Tuning a minibinder against a DUF559 domain-containing protein

An arginine on a loop of the target offers a binder three things to hold: a positive charge, a long aliphatic stem and a backbone that can form hydrogen bonds. Other basic residues and a run of prolines lie nearby. The target is a DUF559 domain-containing protein from Planctomycetia, and its partner is a helical minibinder of 64 residues.

Target sequence: MTKRNPIEDARELRKRQTEAEVLLWSMLRAKQVCGLKFRRQYPEPPYILDFACHAKKFAVEIDGGYHDDQYEKDQQRERYLIDKGWDIIRFPNEDVLGDVESVAIVIAKHLGLKYEFKKRPGGISSVLHRQRIHTDQEQRRPQP

Starting binder: MTREEHLAFAAELEALLAAGDYKGAVKEILVVMGWYTEYNLADYDDPAEMKSVAEGFISWLRAN

Backbone model:
Amino acid sequence: MTKRNPIEDARELRKRQTEAEVLLWSMLRAKQVCGLKFRRQYPEPPYILDFACHAKKFAVEIDGGYHDDQYEKDQQRERYLIDKGWDIIRFPNEDVLGDVESVAIVIAKHLGLKYEFKKRPGGISSVLHRQRIHTDQEQRRPQP
Amino acid sequence: MTREEHLAFAAELEALLAAGDYKGAVKEILVVMGWYTEYNLADYDDPAEMKSVAEGFISWLRAN
Repeated sequence: MTKRNPIEDARELRKRQTEAEVLLWSMLRAKQVCGLKFRRQYPEPPYILDFACHAKKFAVEIDGGYHDDQYEKDQQRERYLIDKGWDIIRFPNEDVLGDVESVAIVIAKHLGLKYEFKKRPGGISSVLHRQRIHTDQEQRRPQP
Repeated sequence: MTREEHLAFAAELEALLAAGDYKGAVKEILVVMGWYTEYNLADYDDPAEMKSVAEGFISWLRAN
């Protein structure tokens, strides 16, 4: 039973996607996964990619599962990015939140790499990301 | 963004690249796209990649 108004539901969904992004970045940062260098919010105009490895032309995106109201724009976006040469893999929020290391293993397998994780110091951004996103939700939604 | 705004932004980015301010160029791109944070920008630490990202964005702006 839906007991909350749509605005509160949208904020809760965005919060979960934000948490998944922070968690996945805690794995992908600093070349920790297979020595791959990822960037967050990588510009491939007119779009932004969640996490991109420039050297491999490879991107990872977190799919909140509640973006069906933009499905036509999503297909246009995907075709554009494929035409630009991007190799893109998507994971639902719940997969990331439930087992982020399994997500990293799938990434390595997708690229034909033996999974390797070399933890690096400096995970400071995970704490600040949560606070940052809560303060700017209307202007910070992912671009289709 | 209008065609005129695209060309003006492209010129701004070109000036930053000419001044060697590659990170400033990436910052402005992230700002315009609505995704700038100091943490996202900190991910960009390779001058050649930053230049490549900015040049690709400039090319798109001038073509669209």

All structures and binding changes here are computational predictions, not laboratory observations. Each replacement is made in the working design, the best binder so far, which at first is the starting sequence.

1. Problem: Does p.Asp43Gln/p.Ser52Asp hurt binding? Solution: Yes, predicted binding falls. In the binder's third helix, Asp43 forms a salt bridge with target Arg40, makes backbone hydrogen bonds with Arg39 and Arg40, and rests against Trp25. Binder Ser52, in the fourth helix, only grazes target His54. The variant cannot be placed reliably. Losing an acid beside two arginines is a plausible cause, but either replacement could be responsible.

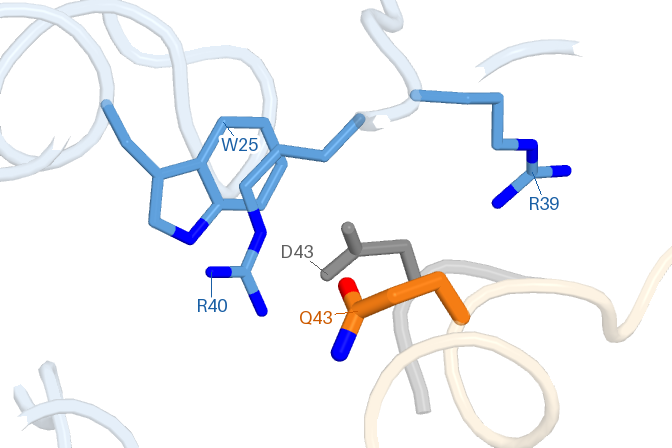
The p.Asp43Gln replacement, with the old side chain gray, the new one orange, and target Trp25, Arg39 and Arg40 blue. Dashes in these pictures mark polar contacts in a single prediction; the text follows the consensus of the predictions, so the two can differ.

2. Problem: Does p.Tyr39Glu/p.Phe57Glu make the binder bind better? Solution: No, it is predicted to bind worse. Binder Tyr39, in the third helix, leans on target His129 and makes a backbone hydrogen bond to Arg40. Binder Phe57, in the fourth, covers target Pro45. No dependable complex emerges. A charged glutamate seems a poor partner for a proline ring, although this design does not separate the two replacements.

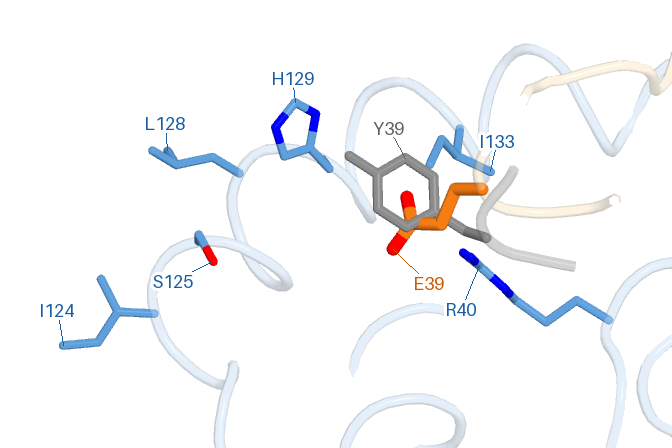
The p.Tyr39Glu replacement, with target residues including Arg40, Leu128 and His129.

3. Problem: Should we worry that p.Ile29Thr will spoil binding? Solution: Yes, binding is predicted to worsen. Ile29, in the binder's second helix, sits against target Pro43. Threonine is smaller and more polar, so it probably weakens this hydrophobic contact, though its own position is uncertain.

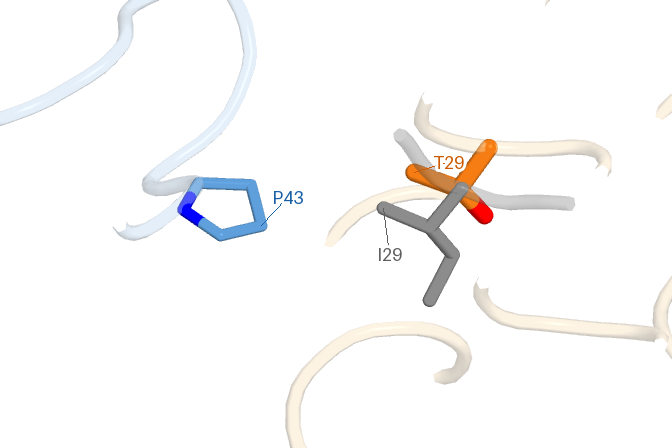
The p.Ile29Thr replacement beside target Pro43.

4. Problem: Is p.Tyr36Arg/p.Asn40Leu likely to gain or lose affinity? Solution: It is expected to lose affinity. Binder Tyr36 lies in a loop with no lasting target contact, while Asn40, in the third helix, touches target Gln41. The variant has no trustworthy binding geometry. Extra positive charge may suit this basic surface poorly, but losing the polar amide could matter too.

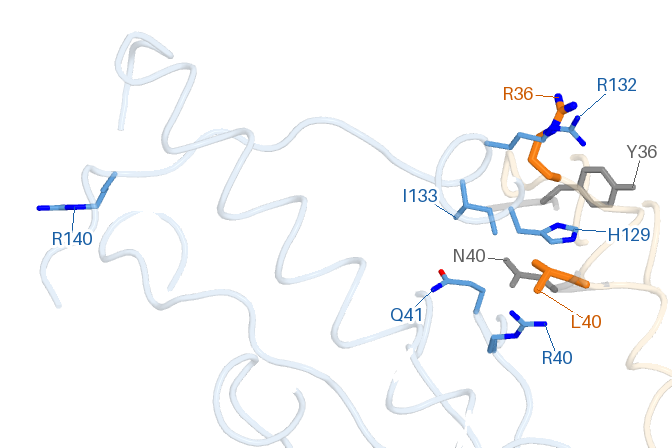
The p.Tyr36Arg/p.Asn40Leu replacements, with target residues including Arg40, Gln41, Arg132 and Arg140.

5. Problem: Does p.Leu30Thr harm binding? Solution: Yes, predicted binding drops sharply. Leu30, in the binder's second helix, only brushes target Gln41 and Pro43, so its contacts do not explain a loss this large. The variant's placement is unresolved. Threonine, short and branched near the backbone, may support the helix less well.

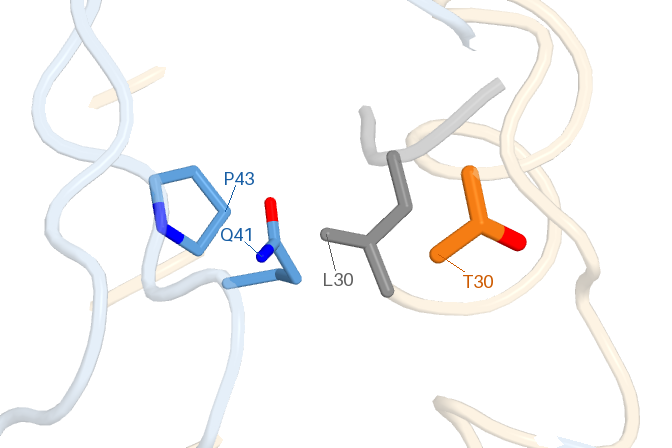
The p.Leu30Thr replacement near target Gln41 and Pro43.

6. Problem: Does p.Met33Asp/p.Gly56Asn improve binding? Solution: Yes, predicted binding rises greatly. In the binder's second helix, Met33 touches target Pro43 and Ile48, whereas Asp33 keeps only Ile48. In the fourth helix, Gly56 has no regular partner, but Asn56 hydrogen-bonds to target Glu44. Binder Asn40 also loses contact with target Gln41. The new hydrogen bond and the added acid near a basic site could both help, so neither replacement gets sole credit. Both enter the working design.

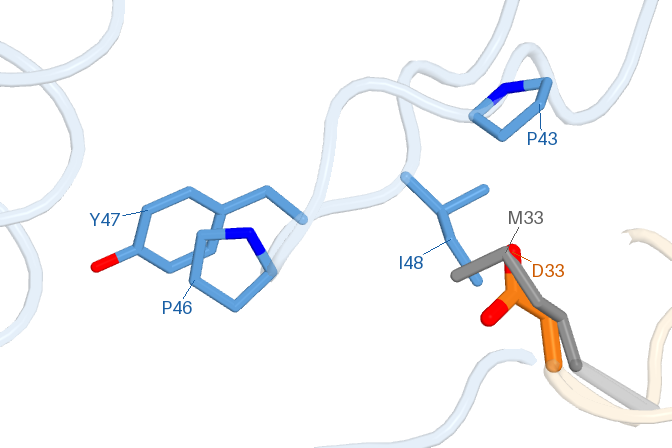
The p.Met33Asp replacement, with target Pro43, Pro46, Tyr47 and Ile48.

7. Problem: Is there reason to fear that p.Tyr36Leu will damage binding? Solution: Yes, modelled binding weakens. The tyrosine in this binder loop has no stable target contact, and leucine merely skims target Gln139. The contacts leave the loss unexplained, though the aromatic ring may help shape the loop.

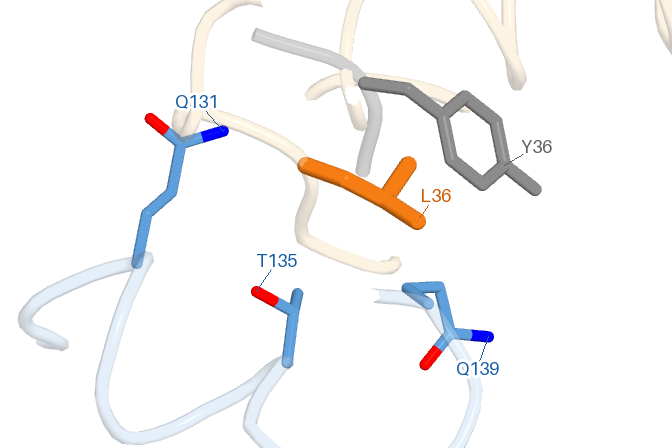
The p.Tyr36Leu replacement, with target Gln131, Thr135 and Gln139.

8. Problem: Will p.Tyr39Glu alone gain or lose affinity? Solution: It is predicted to gain affinity. The binder's third helix gives up the tyrosine's contact with target His129, and glutamate just reaches target Arg40. So light a contact explains little, but attraction to the basic surface may account for the gain. This casts suspicion on p.Phe57Glu in design 2, although the surrounding sequence differs. Glu39 joins the working design.

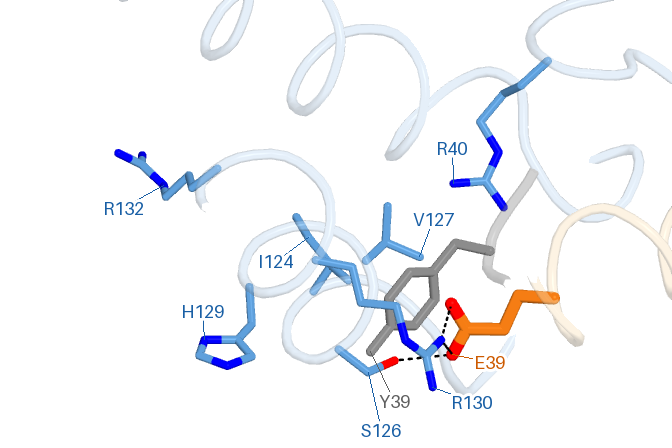
The p.Tyr39Glu replacement, with target residues including Arg40, His129, Arg130 and Arg132.

9. Problem: Does p.Asp33Phe/p.Ser52Thr hurt binding? Solution: Yes, the predicted loss is large. Binder Asp33 rests on target Ile48, while phenylalanine makes only glancing contact with Pro46 and Gln139. In the binder's fourth helix, Thr52 meets target His54 more fully than serine does. Losing the acid and its Ile48 contact may outweigh that packing, but threonine could carry a cost of its own.

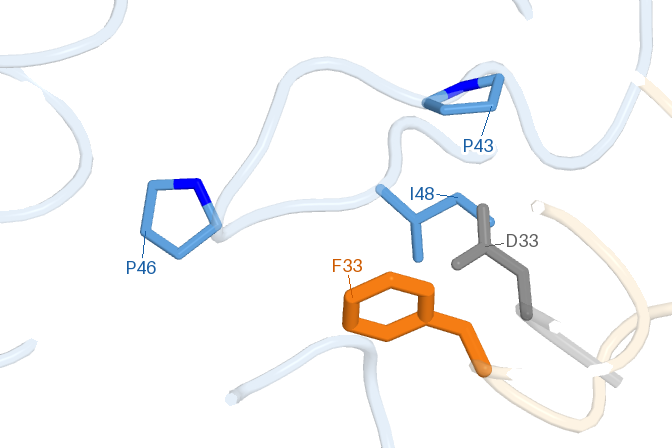
The p.Asp33Phe replacement, with target Pro43, Pro46 and Ile48.

10. Problem: Does p.Tyr44Trp make the binder hold the target better? Solution: Yes, computed binding goes up. Tyr44, in the loop before the binder's fourth helix, lies against target Arg39. Tryptophan keeps that contact and extends to target Tyr42 and Pro43, so its broader ring probably covers this patch better. Nearby, binder Asp43 trades its salt bridge with target Arg40 for bridges with Lys37 and Arg39 and leaves Trp25, while binder Asn40 loses a hydrogen bond to target Arg40. Trp44 is carried forward.

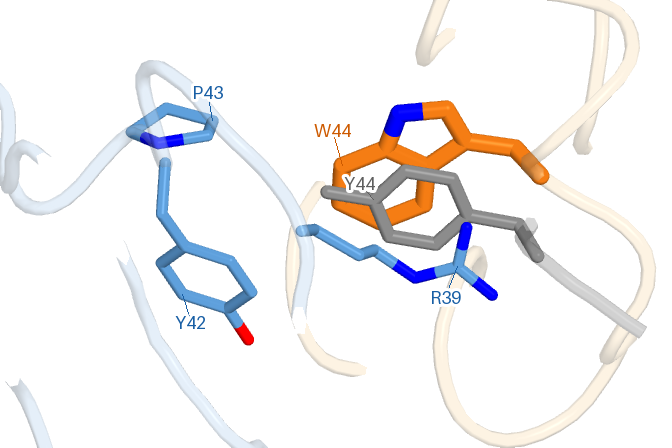
The p.Tyr44Trp replacement, with target Arg39, Tyr42 and Pro43.

11. Problem: Should we worry that p.Val32Leu will wreck binding? Solution: No, predicted binding is left much as it is. Neither side chain makes sustained target contact from this position in the binder's second helix, which fits a neutral exchange of hydrophobic residues. The working design keeps valine.

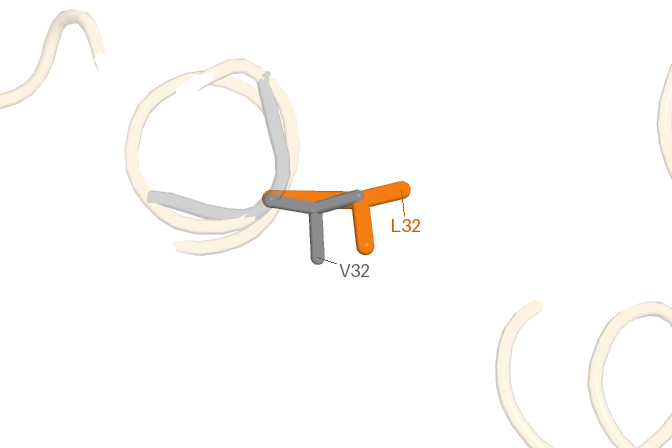
The p.Val32Leu replacement, with no target residue close enough to draw.

12. Problem: Is p.Trp44Gln/p.Glu49Gln likely to gain or lose affinity? Solution: It is expected to lose a great deal. Binder Trp44 spans target Arg39, Tyr42 and Pro43. Binder Glu49, in the fourth helix, forms a salt bridge with that same arginine and touches target His54. The variant finds no convincing position. Taking both a ring and a charge away from Arg39 may be the cause, but their shares cannot be separated here.

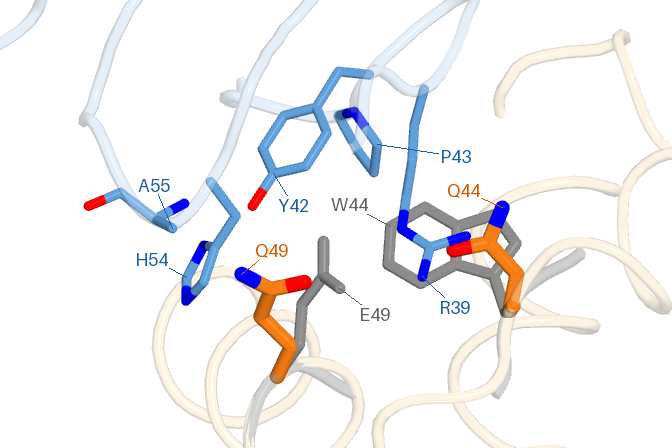
The p.Trp44Gln/p.Glu49Gln variant laid onto the earlier design's pose, with target residues including Arg39, Tyr42, Pro43 and His54.

13. Problem: Does p.Leu30Tyr/p.Phe57Tyr weaken binding? Solution: No, predicted binding is essentially unchanged. Where binder Leu30 grazes target Gln41, tyrosine settles against it and hydrogen-bonds to the backbone of target Arg40. Binder Tyr57 covers target Pro43 and Pro45 as phenylalanine does. Binder Glu39 and Asn40 gain polar links to target Arg40, while binder Trp44 loses target Pro43. Extra contacts need not mean a better design, and neither replacement is kept.

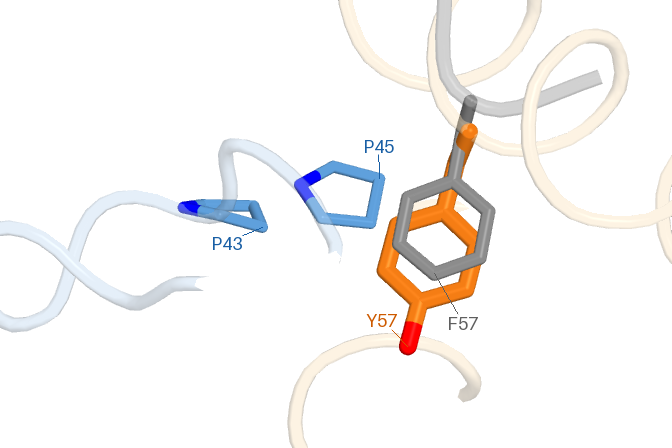
The p.Phe57Tyr replacement beside target Pro43 and Pro45.

14. Problem: Does p.Glu49Pro strengthen binding? Solution: No, modelled binding stays about the same. Proline still touches target Arg39 and His54 but cannot form glutamate's salt bridge. The binder shifts, and its Asp43 and Asp45 lose salt bridges too. New contacts may compensate: binder Asp43 meets target Trp25 and makes a backbone hydrogen bond to Lys37, and binder Asn40 hydrogen-bonds to target Arg40. This hints that losing Trp44 matters more in design 12. Glu49 stays.

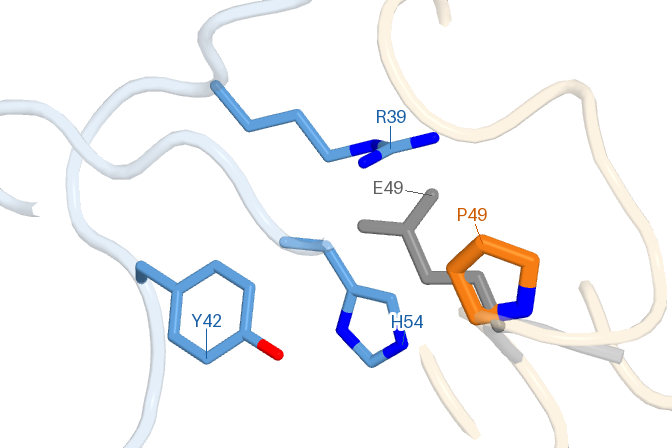
The p.Glu49Pro replacement, with target Arg39, Tyr42 and His54.

15. Problem: Is p.Trp35Val a threat to binding? Solution: No, it is predicted to leave binding alone. Trp35, in the loop after the binder's second helix, hydrogen-bonds to target Gln41 and lies against Gln41, Ile48 and Arg140. Valine retains only the packing against Gln41. Binder Glu39 gains a salt bridge with target Arg40, and binder Val53 reaches target Pro43, which may offset the loss. The working design keeps tryptophan.

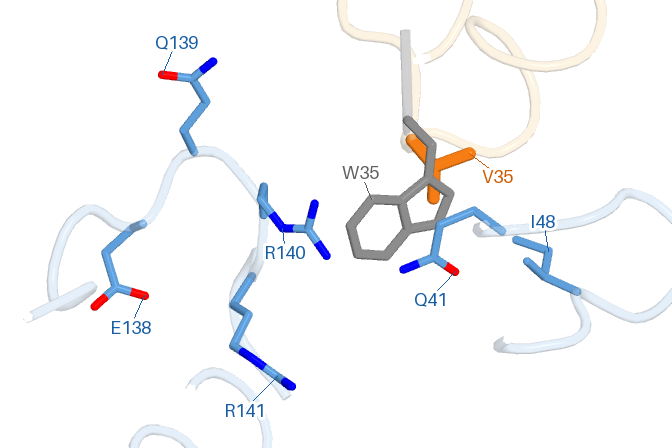
The p.Trp35Val replacement, with target residues including Gln41, Ile48 and Arg140.

16. Problem: Will p.Trp35Arg gain or lose affinity? Solution: Probably neither, as computed affinity holds. Arginine preserves the hydrogen bond to target Gln41 and the packing against Gln41 and Ile48, but loses Arg140. Its long stem and hydrogen-bonding tip appear to stand in for much of the indole ring. The replacement is not adopted.

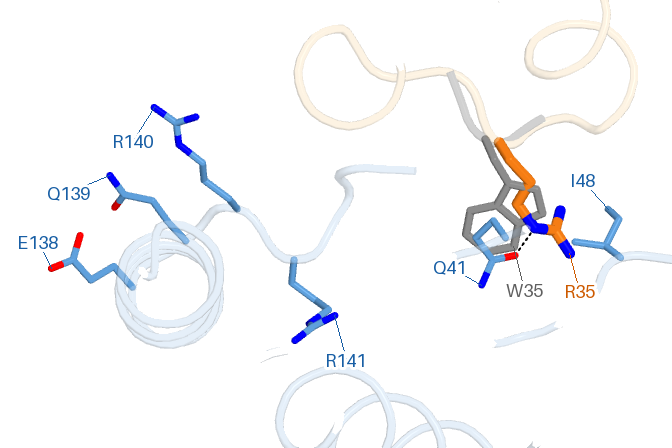
The p.Trp35Arg replacement, with target residues including Gln41, Ile48 and Glu138.

17. Problem: Does p.Trp60Leu hurt binding? Solution: Yes, predicted binding is far weaker. Trp60, in the binder's fourth helix, lies across target Pro45 and Pro46. With leucine, the arrangement of the complex is uncertain. Proline rings stack well against aromatic faces, and a smaller aliphatic side chain probably cannot supply that surface.

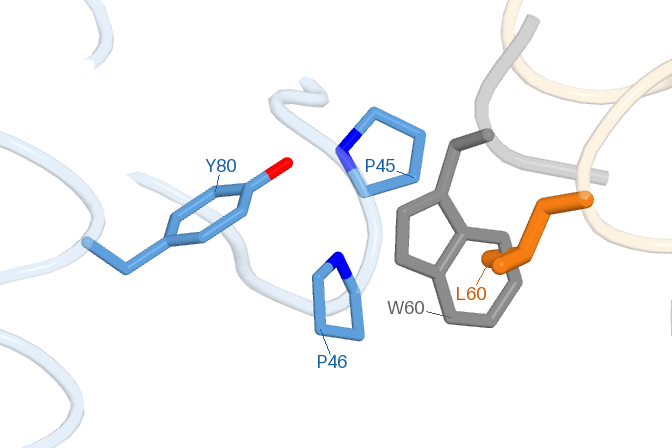
The p.Trp60Leu replacement, with target Pro45, Pro46 and Tyr80.

18. Problem: Does p.Trp35Arg/p.Glu38Ser make the binder bind better? Solution: No, predicted binding stays about level. Binder Arg35 again holds target Gln41 and Ile48, and neither glutamate nor serine at position 38, in the third helix, engages the target consistently. Binder Asp43 switches its salt bridging from target Lys37 and Arg39 to Arg40 and regains Trp25, while binder Val53 picks up target Pro43. The two arrangements seem comparable, and neither replacement is kept.

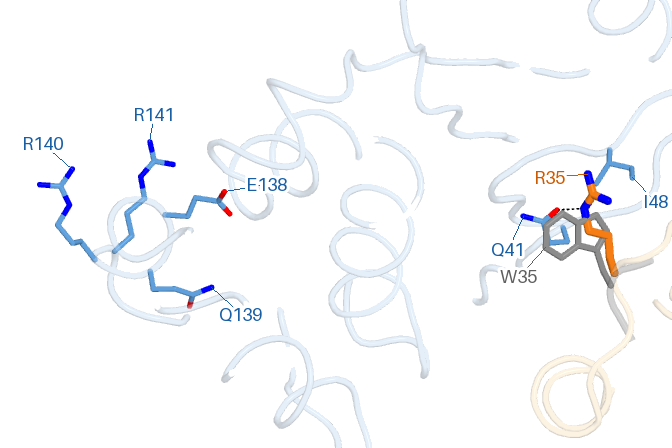
The p.Trp35Arg replacement in the paired design, with target residues including Gln41, Ile48 and Arg140.

The best of the series is design 10, which carries p.Met33Asp/p.Tyr39Glu/p.Tyr44Trp/p.Gly56Asn and is predicted to bind far better than the starting binder.

Final binder: MTREEHLAFAAELEALLAAGDYKGAVKEILVVDGWYTEENLADWDDPAEMKSVAENFISWLRAN

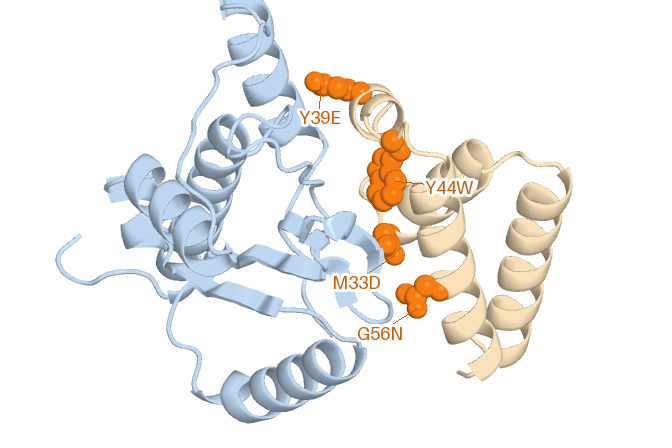
The whole final complex, with the target pale blue, the binder pale orange and the side chains that differ from the start as orange spheres.

The predictions favor acids facing this target's basic residues. In the final model, binder Asp43 pairs with target Lys37 and Arg39, binder Asp45 and Glu49 also pair with Arg39, and binder Glu39 pairs with target Arg130. Binder Asp33 and Asn56 are favored as a pair, the first resting on target Ile48 and the second hydrogen-bonding to Glu44 and Lys84.

They also favor broad rings and hydrophobic side chains over the target's prolines. Binder Trp44 covers target Arg39, Tyr42 and Pro43, and binder Trp60 covers Pro45 and Pro46. Binder Ile29 and an aromatic residue at 57 complete the cover over target Pro43 and Pro45, while binder Val53 meets target Tyr42.

Binder positions 32, 35 and 49 tolerate the single replacements tried, without predicted gain. The predictions argue against threonine at 29 or 30, leucine at 36 or 60, and the paired replacements that remove Asp33, Tyr36, Asp43 or Trp44 or put a charge at 57. Positions 30 and 36 call for care even though they make little contact with the target.